Mutations in a minibinder designed against HesB

The target is the Fe-S cluster assembly protein HesB from Paenibacillus.

Target sequence: MKLEVTERAVACLQGEWGFEPGEFIRVYARYAGGGAEPYVLGIQKERPRGDGRQESTVAGGMTFFIEEGDMWFVQDKKVTIDATGPDIQFVLE

Starting binder sequence: SNRARLLKVLPFLLKSTKYVAQKIREEPDVDRQRRKLAYFVDTVREEVPEPFVQAYADRLEDVLANAPPERFKEEAVRVLEEFIAEIQRQQ

A model of the two together, with the target as the first chain:
């Protein structure tokens, strides 16, 4: 599993979402409710617990990480955090 | 309906339950075993309201609270394997 963050995503997160350098951004699997897909990736500001294995990367001075407990969803895929306008997008490949 | 929603969730729940069982098997440190299980239980309670799932969450919390360190892995994995079997029966 690899985690990447594009410059478009950094610009979106800092410009539209108000995130700042020095912050920690958790990437996690969440239940999407009644949508077409039952699970999707999400992000939120949250400091890592430091409890288990994580995958992390730094972009725009922000640390993005996936906790071990969420890795079942992404497994050995590359996760790219991108953006289209004000919307964050996740690409799994 | 609630049943249709459950059927969509079950393959994901099965995958996550198998994953945590394997990670606990691989973990030699009991404190890390406990943290992996606690994370899983918290997730399941928040995300999957179905009664049989919550009943297994209760059983896993009993393991967290009451299993002695030398038997923690064995007890946790046993309950997780029973949960896996029940998820499969629901499909």
């Amino acid at each position: 599993m690899k985690l990447e963050v594009t410059e478009r995503a950094v610009a979106c997160l800092q410009g539209e979402w108000g995130f700042e350098p020095g912050e920690f951004i958790r990437v996690y699997a969440r239940y999407a409710g009644g949508g077409a897909e039952p699970y999707v990736l999400g992000i939120q500001k949250e400091r890592p617990r430091g409890d288990g294995r994580q995958e992390s990367t730094v972009a725009g001075g922000m640390t993005f990480f996936i906790e071990e407990g969420d890795m079942w969803f992404v497994q050995d895929k590359k996760v790219t955090i991108d953006a289209t306008g004000p919307d964050i997008q996740f690409v799994l490949e | 309906s609630n049943r249709a929603r459950l059927l969509k969730v079950l393959p994901f729940l099965l995958k996550s339950t198998k994953y945590v069982a394997q990670k606990i098997r691989e973990e030699p440190d009991v404190d890390r075993q406990r943290r992996k299980l606690a994370y899983f239980v918290d997730t399941v309670r928040e995300e999957v309201p179905e009664p049989f799932v919550q009943a297994y969450a209760d059983r896993l919390e009993d393991v967290l609270a009451n299993a002695p360190p030398e038997r923690f892995k064995e007890e946790a994995v046993r309950v997780l394997e029973e949960f896996i079997a029940e998820i499969q029966r629901q499909q």

All structures and changes in binding described here are computational predictions, not laboratory measurements.

1. Each variant is compared with the reference, the best design so far, which is initially the starting binder. The first mutation is Tyr19Trp, in binder helix 1, where the tyrosine rests against target Met71 and Trp72. The modelled interface deteriorates, and the reference is unchanged. The variant cannot be placed reliably on the target, so its contacts are unknown; the larger ring may fit poorly.

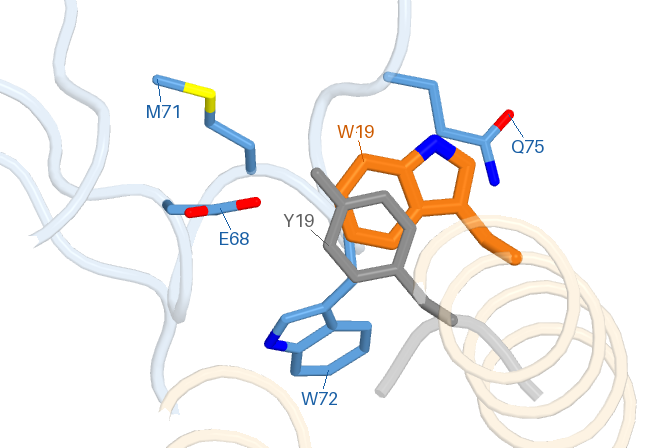
Tyr19Trp, with the old side chain in gray, the new one in orange, and target Glu68, Met71, Trp72 and Gln75 in blue. The close-ups each come from a single predicted structure, whose polar contacts are dashed; a bond that most other predictions lack is treated as absent in the text.

2. Lys36Pro replaces a lysine in binder helix 2 that forms a salt bridge with target Glu68. This mutation is expected to reduce affinity, and Lys36 stays. No dependable bound structure emerges. Proline cannot form the salt bridge and lacks the backbone NH that a helix uses for hydrogen bonding, so either effect could be responsible.

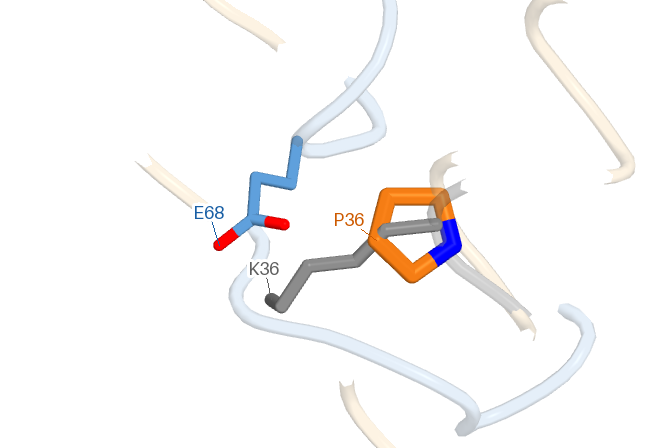
Lys36Pro beside target Glu68, with the variant superimposed on the earlier design's pose.

3. Lys15Thr shortens a helix 1 side chain that lies against target Trp72. The modelled interface deteriorates, so the lysine is retained. The variant's placement is too uncertain to show why. Lysine's methylene groups can cover part of an aromatic ring, whereas threonine may lack the reach and is also less suited to a helix.

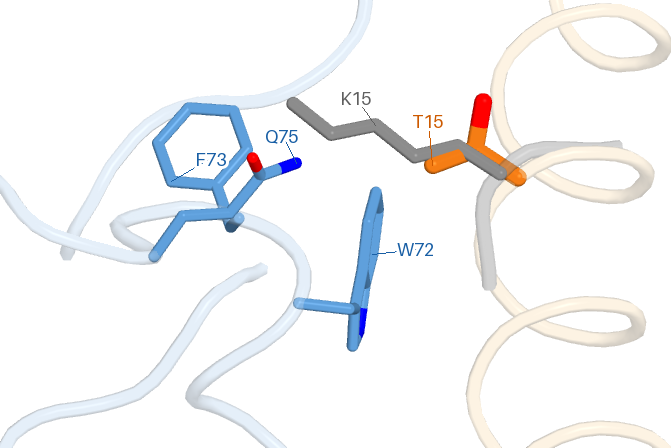
Lys15Thr with target Trp72, Phe73 and Gln75.

4. Thr43Arg changes a helix 2 residue that makes no consistent contact with the target. The modelled interface improves greatly, and this variant becomes the reference. Arg43 hydrogen-bonds to the backbone of target Ala29, although it also approaches the like charge of target Arg26. Reaching a backbone group that threonine does not engage may outweigh the repulsion.

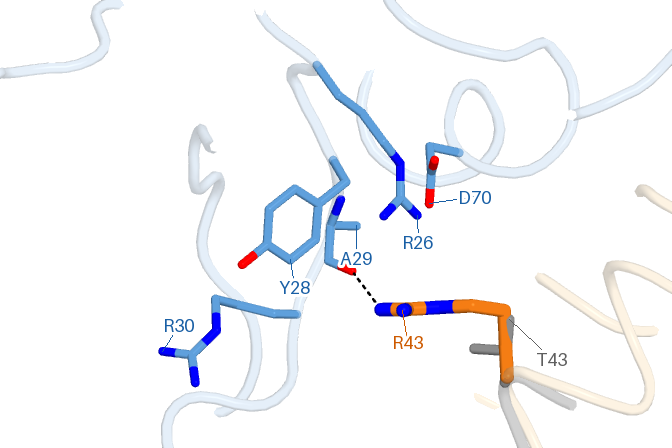
Thr43Arg with target Arg26, Tyr28, Ala29, Arg30 and Asp70.

5. With Arg43 in place, Tyr39Gln alters helix 2. Binder Tyr39 hydrogen-bonds to target Arg26 and Asp70 and sits against target Glu67, Gly69 and Asp70. The mutation is expected to reduce affinity and is not kept. Glutamine only grazes target Arg49 and Asp51. Elsewhere, binder Arg43 leaves target Ala29 and Arg26, and binder Val9 leaves target Tyr31. Binder Lys15 gains a hydrogen bond to the target's Phe73 backbone, and binder Glu47 gains packing against the target's own Tyr39. These gains apparently cannot replace a ring that combines packing with hydrogen bonding.

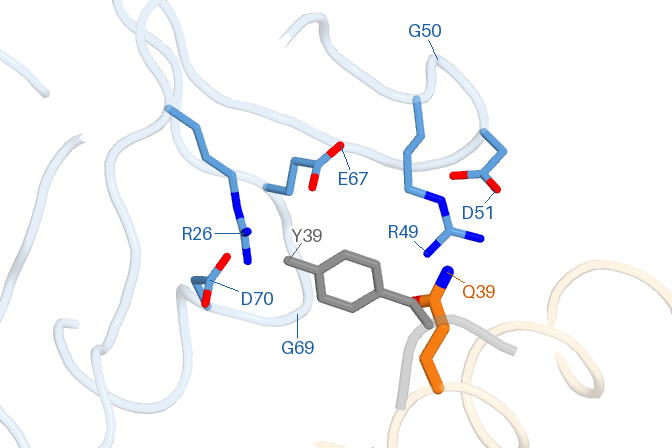
Tyr39Gln with target Arg26, Arg49, Gly50, Asp51, Glu67, Gly69 and Asp70.

6. Phe12His changes a helix 1 residue nestled among target Pro38, Tyr39, Trp72 and Phe73. The modelled interface deteriorates, and Phe12 remains. Histidine still meets Pro38, Tyr39 and Trp72, but not Phe73. The missing contact need not be the cause: placing a polar imidazole in this hydrophobic patch probably carries a cost of its own, as its nitrogens must give up water.

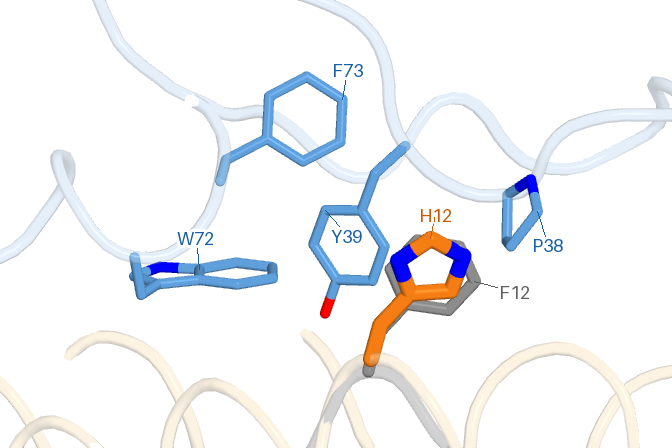
Phe12His with target Pro38, Tyr39, Trp72 and Phe73.

7. Ser16Arg lengthens a helix 1 side chain that touches target Trp72. This is expected to enhance affinity greatly, and the variant, carrying Arg16 and Arg43, becomes the reference. Arg16 also lies against Trp72. Around it, binder Val9 gains contact with target Pro38, while binder Tyr19 and Lys36 form hydrogen bonds to the backbones of target Glu68 and Asp51, respectively. Binder Arg43 loses its bond to target Ala29 and its proximity to target Arg26. Arginine may cover the indole better and suit the acidic stretch nearby, but no salt bridge is seen, and the benefit could come from the wider reseating of the binder.

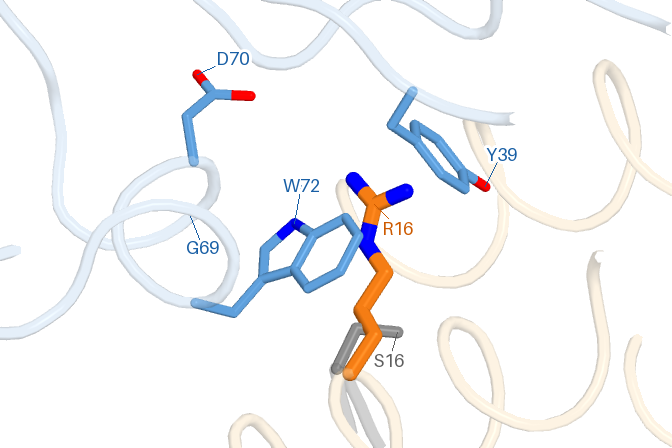
Ser16Arg with target Tyr39, Gly69, Asp70 and Trp72.

8. Arg32Ser removes a positive charge from helix 2, where the arginine only brushes target Asp51. The modelled interface is essentially unchanged, and the reference stands. Serine has no persistent target contact, and binder Lys36 loses its hydrogen bond to the Asp51 backbone. Neither that bond nor the charge at position 32 seems essential.

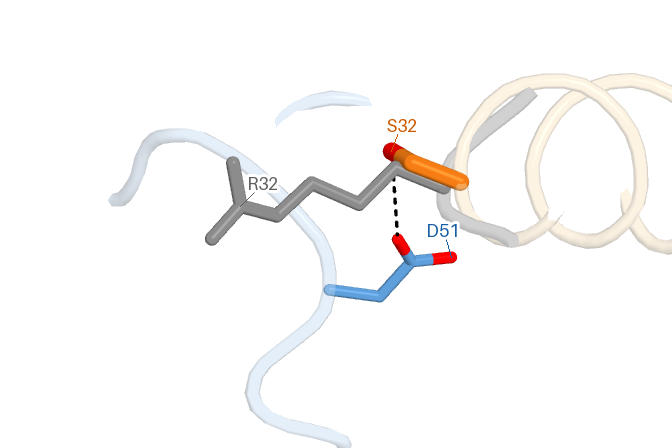
Arg32Ser beside target Asp51.

9. Tyr19Glu replaces the helix 1 tyrosine, which now hydrogen-bonds to the backbone of target Glu68 and packs against target Glu68, Met71 and Trp72. The modelled interface deteriorates sharply, so Tyr19 is kept. Glutamate touches Trp72 and bonds to its backbone, but the Glu68 and Met71 contacts disappear, as does the bond from binder Lys36 to target Asp51. Lost ring packing is a likely cause, perhaps compounded by placing a negative charge near Glu68.

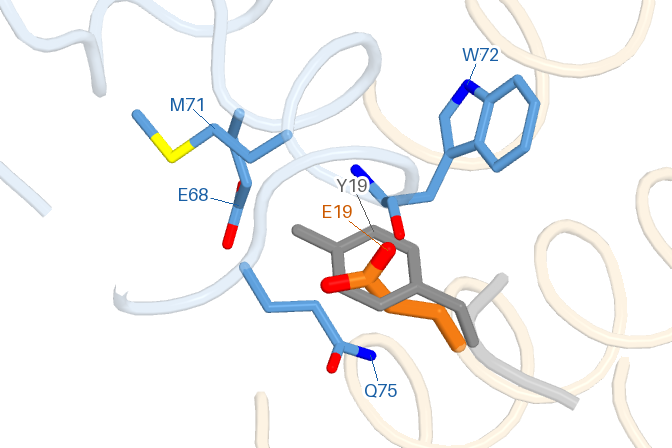
Tyr19Glu with target Glu68, Met71, Trp72 and Gln75.

10. Arg32Lys exchanges one basic residue for another at the helix 2 position that skims target Asp51. Predicted affinity stays about the same, and the reference keeps Arg32. Lysine makes the same glancing contact. Together with the serine variant, this suggests a tolerant position at the rim of the interface.

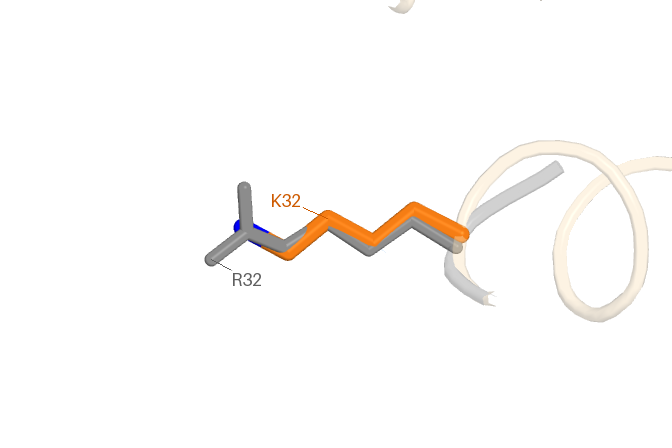
Arg32Lys, with no target residue near enough to be drawn.

11. Phe12Leu puts an aliphatic side chain in place of the helix 1 ring that contacts target Pro38, Tyr39, Trp72 and Phe73. The modelled interface holds level, and the mutation is not carried forward. Like histidine, leucine loses Phe73 and keeps the other partners, so hydrophobic character probably matters more here than aromaticity. There may also be compensation from binder Arg5, which now touches target Gly33 and hydrogen-bonds to target Tyr31 and the Gly35 backbone.

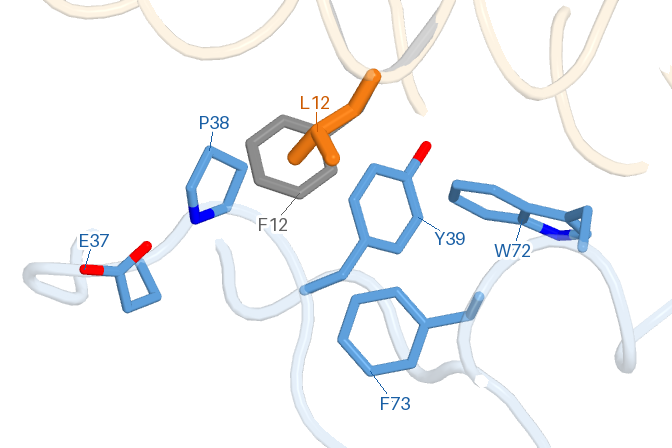
Phe12Leu with target Glu37, Pro38, Tyr39, Trp72 and Phe73.

12. Arg16Phe introduces an aromatic ring where the helix 1 arginine lies against target Trp72. The change is expected to reduce affinity, and Arg16 stays. Phenylalanine still contacts Trp72, but binder Val9 no longer packs against target Pro38, nor binder Glu47 against target Tyr39. A rigid, uncharged ring may seat the binder differently, loosening contacts some distance from the mutation.

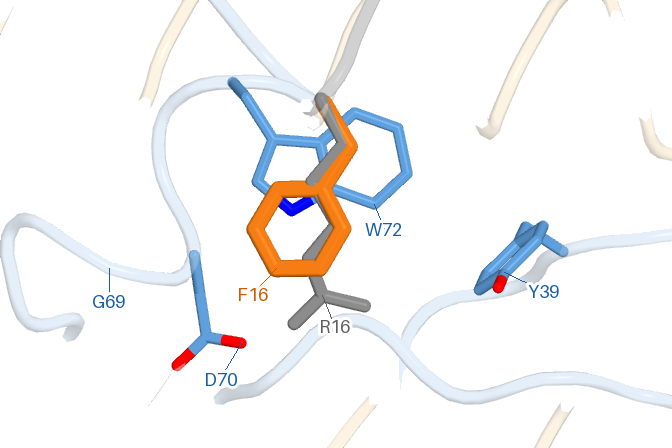
Arg16Phe with target Tyr39, Gly69, Asp70 and Trp72.

13. Tyr19Asn places a small, neutral amide at the helix 1 site where tyrosine spans target Glu68, Met71 and Trp72 and bonds to the Glu68 backbone. A large deterioration of the modelled interface follows, and the reference is retained. Of those partners, asparagine keeps only Trp72, whose backbone also gains a hydrogen bond from binder Lys15. Since a neutral replacement also fares very poorly, charge alone is unlikely to explain the glutamate result. With tryptophan disfavored in the starting binder too, the site seems to suit tyrosine's particular shape and hydroxyl.

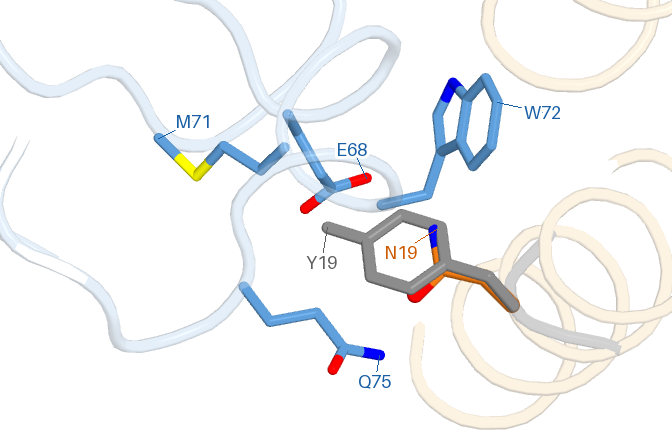
Tyr19Asn with target Glu68, Met71, Trp72 and Gln75.

14. Tyr39Trp enlarges the helix 2 ring that, in the current reference, hydrogen-bonds to target Arg26 and Asp70 and rests on target Arg49, Gly69 and Asp70. The mutation is expected to reduce affinity and is set aside. Tryptophan retains only Arg49, and binder Tyr19 and Lys36 lose their bonds to the target backbone. As with glutamine, the Arg26 and Asp70 bonds vanish, suggesting that a well-placed hydroxyl matters and that aromatic bulk cannot substitute for it.

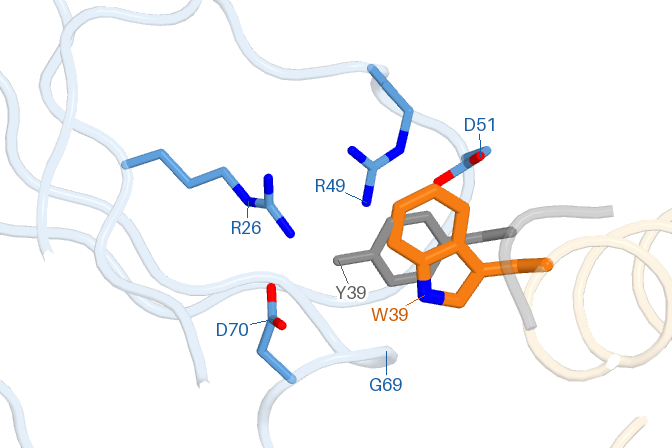
Tyr39Trp with target Arg26, Arg49, Asp51, Gly69 and Asp70.

15. Arg16Tyr swaps the helix 1 arginine on target Trp72 for a ring with a polar tip. The modelled interface deteriorates, leaving Arg16 in place. Tyrosine maintains the Trp72 contact, but binder Glu47 loses its hydrogen bond and packing with target Tyr39. Both aromatic replacements thus disturb the same distant contact. Every residue tried at position 16 touches Trp72, so arginine's advantage plausibly lies in its flexible reach or its charge.

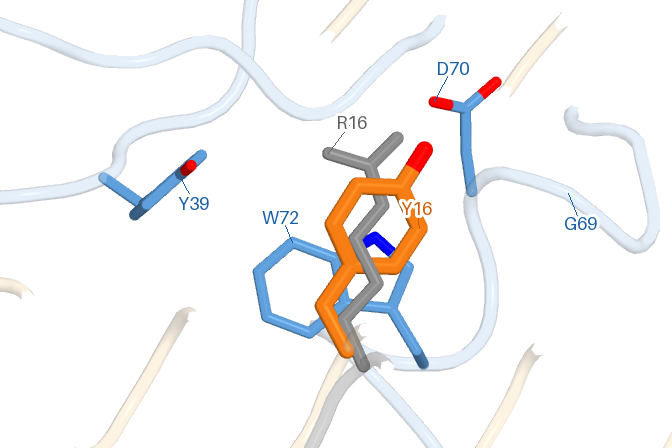
Arg16Tyr with target Tyr39, Gly69, Asp70 and Trp72.

16. Lys8Arg alters a helix 1 residue in light contact with target Gly35 and Pro38. No appreciable change in affinity is predicted, and Lys8 remains. Arginine skirts target Gly34, Gly35, Ala36 and Pro38 without engaging any of them firmly. This glycine-rich loop probably offers little for a larger side chain to grip.

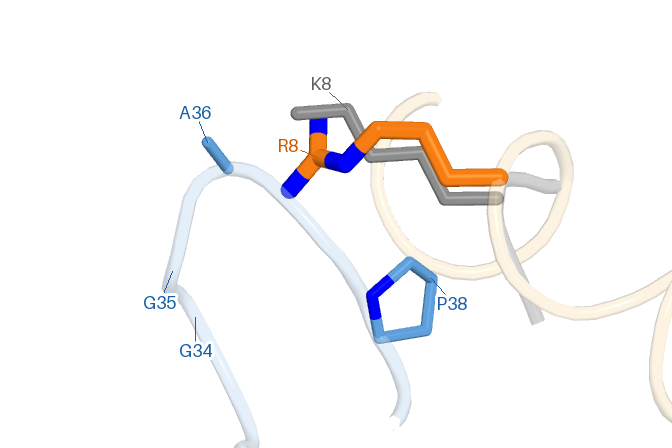
Lys8Arg with target Gly34, Gly35, Ala36 and Pro38.

17. Lys8Thr removes both length and charge from the same helix 1 position, beside target Gly35 and Pro38. The modelled interface is about as good as before, and the reference stays the same. Threonine preserves the faint contacts, while binder Val9 loses its packing against target Pro38. Position 8 appears permissive, and that Val9 contact seems dispensable on its own.

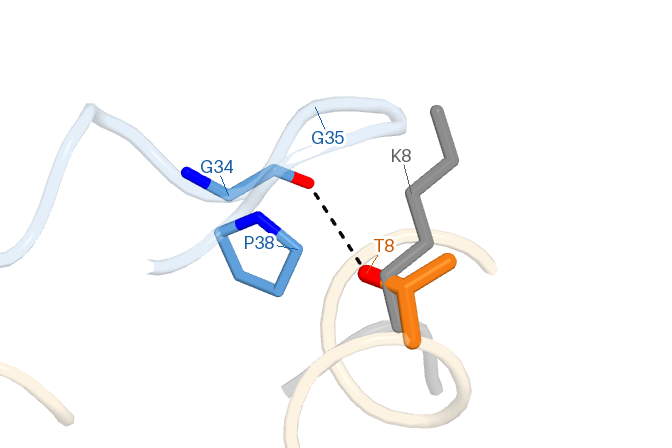
Lys8Thr with target Gly34, Gly35 and Pro38.

18. Val9Arg puts a long, charged side chain where the helix 1 valine fits against target Tyr31 and Pro38. This is expected to reduce affinity, so Val9 is retained. Arginine packs against Tyr31 and hydrogen-bonds to it, but leaves Pro38. Binder Lys8 also gains a bond to the backbone of target Gly35, and binder Tyr19 gains contact with target Gln75. The contacts alone do not explain the result; the cost of confining a charged group in a small nonpolar site may exceed what the new bonds repay.

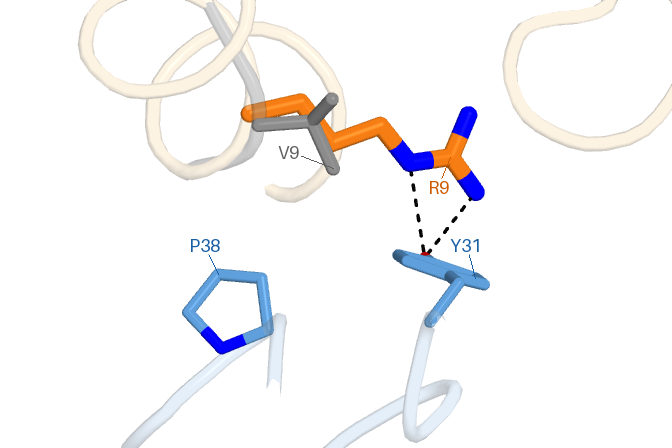
Val9Arg with target Tyr31 and Pro38.

The best design overall is variant 7, which carries Ser16Arg and Thr43Arg. Its interface is predicted with confidence, and the two mutations together are expected to enhance affinity greatly over the starting binder.

Final binder sequence: SNRARLLKVLPFLLKRTKYVAQKIREEPDVDRQRRKLAYFVDRVREEVPEPFVQAYADRLEDVLANAPPERFKEEAVRVLEEFIAEIQRQQ

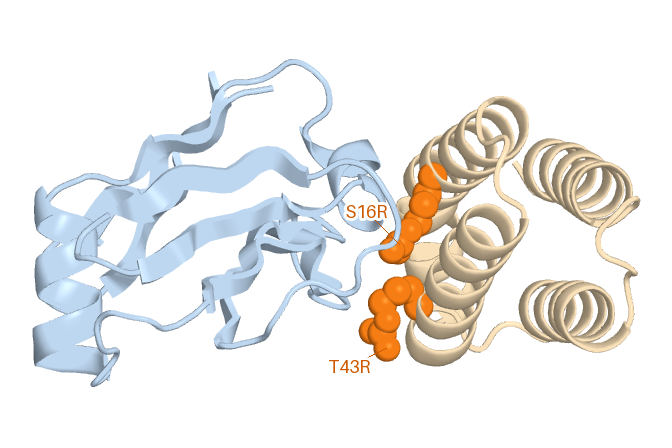
The final complex, with the target in pale blue, the binder in pale orange, and the side chains introduced by Ser16Arg and Thr43Arg as orange spheres.

The predictions favor a binder whose first helix surrounds target Trp72 with positions 12, 15, 16 and 19. Position 12 calls for a hydrophobic side chain, with phenylalanine or leucine preferred to histidine. Long, basic residues suit the next two sites: lysine over threonine at 15, and arginine over serine, phenylalanine or tyrosine at 16. Position 19 favors tyrosine, which also reaches target Met71 and the Glu68 backbone. Toward the start of the helix, compact, nonpolar Val9 suits target Tyr31 and Pro38 better than arginine does.

On helix 2, the predictions favor binder Tyr39 for hydrogen bonding to target Arg26 and Asp70, and Lys36, which pairs with target Glu68, over proline. Arginine is preferred to threonine at 43, although its contacts do not persist in the final model and its role there is uncertain. Binder Glu47 meets target Tyr31 and Tyr39, binder Arg35 meets target Asp51, and Lys23 on helix 1 meets target Glu68, but no mutation tests these directly. Binder positions 8 and 32 tolerate the replacements tried. The changes to avoid most are smaller polar residues at 19, followed by tryptophan in place of Tyr19 or Tyr39, glutamine at 39, and polar or charged groups at the nonpolar sites 9 and 12.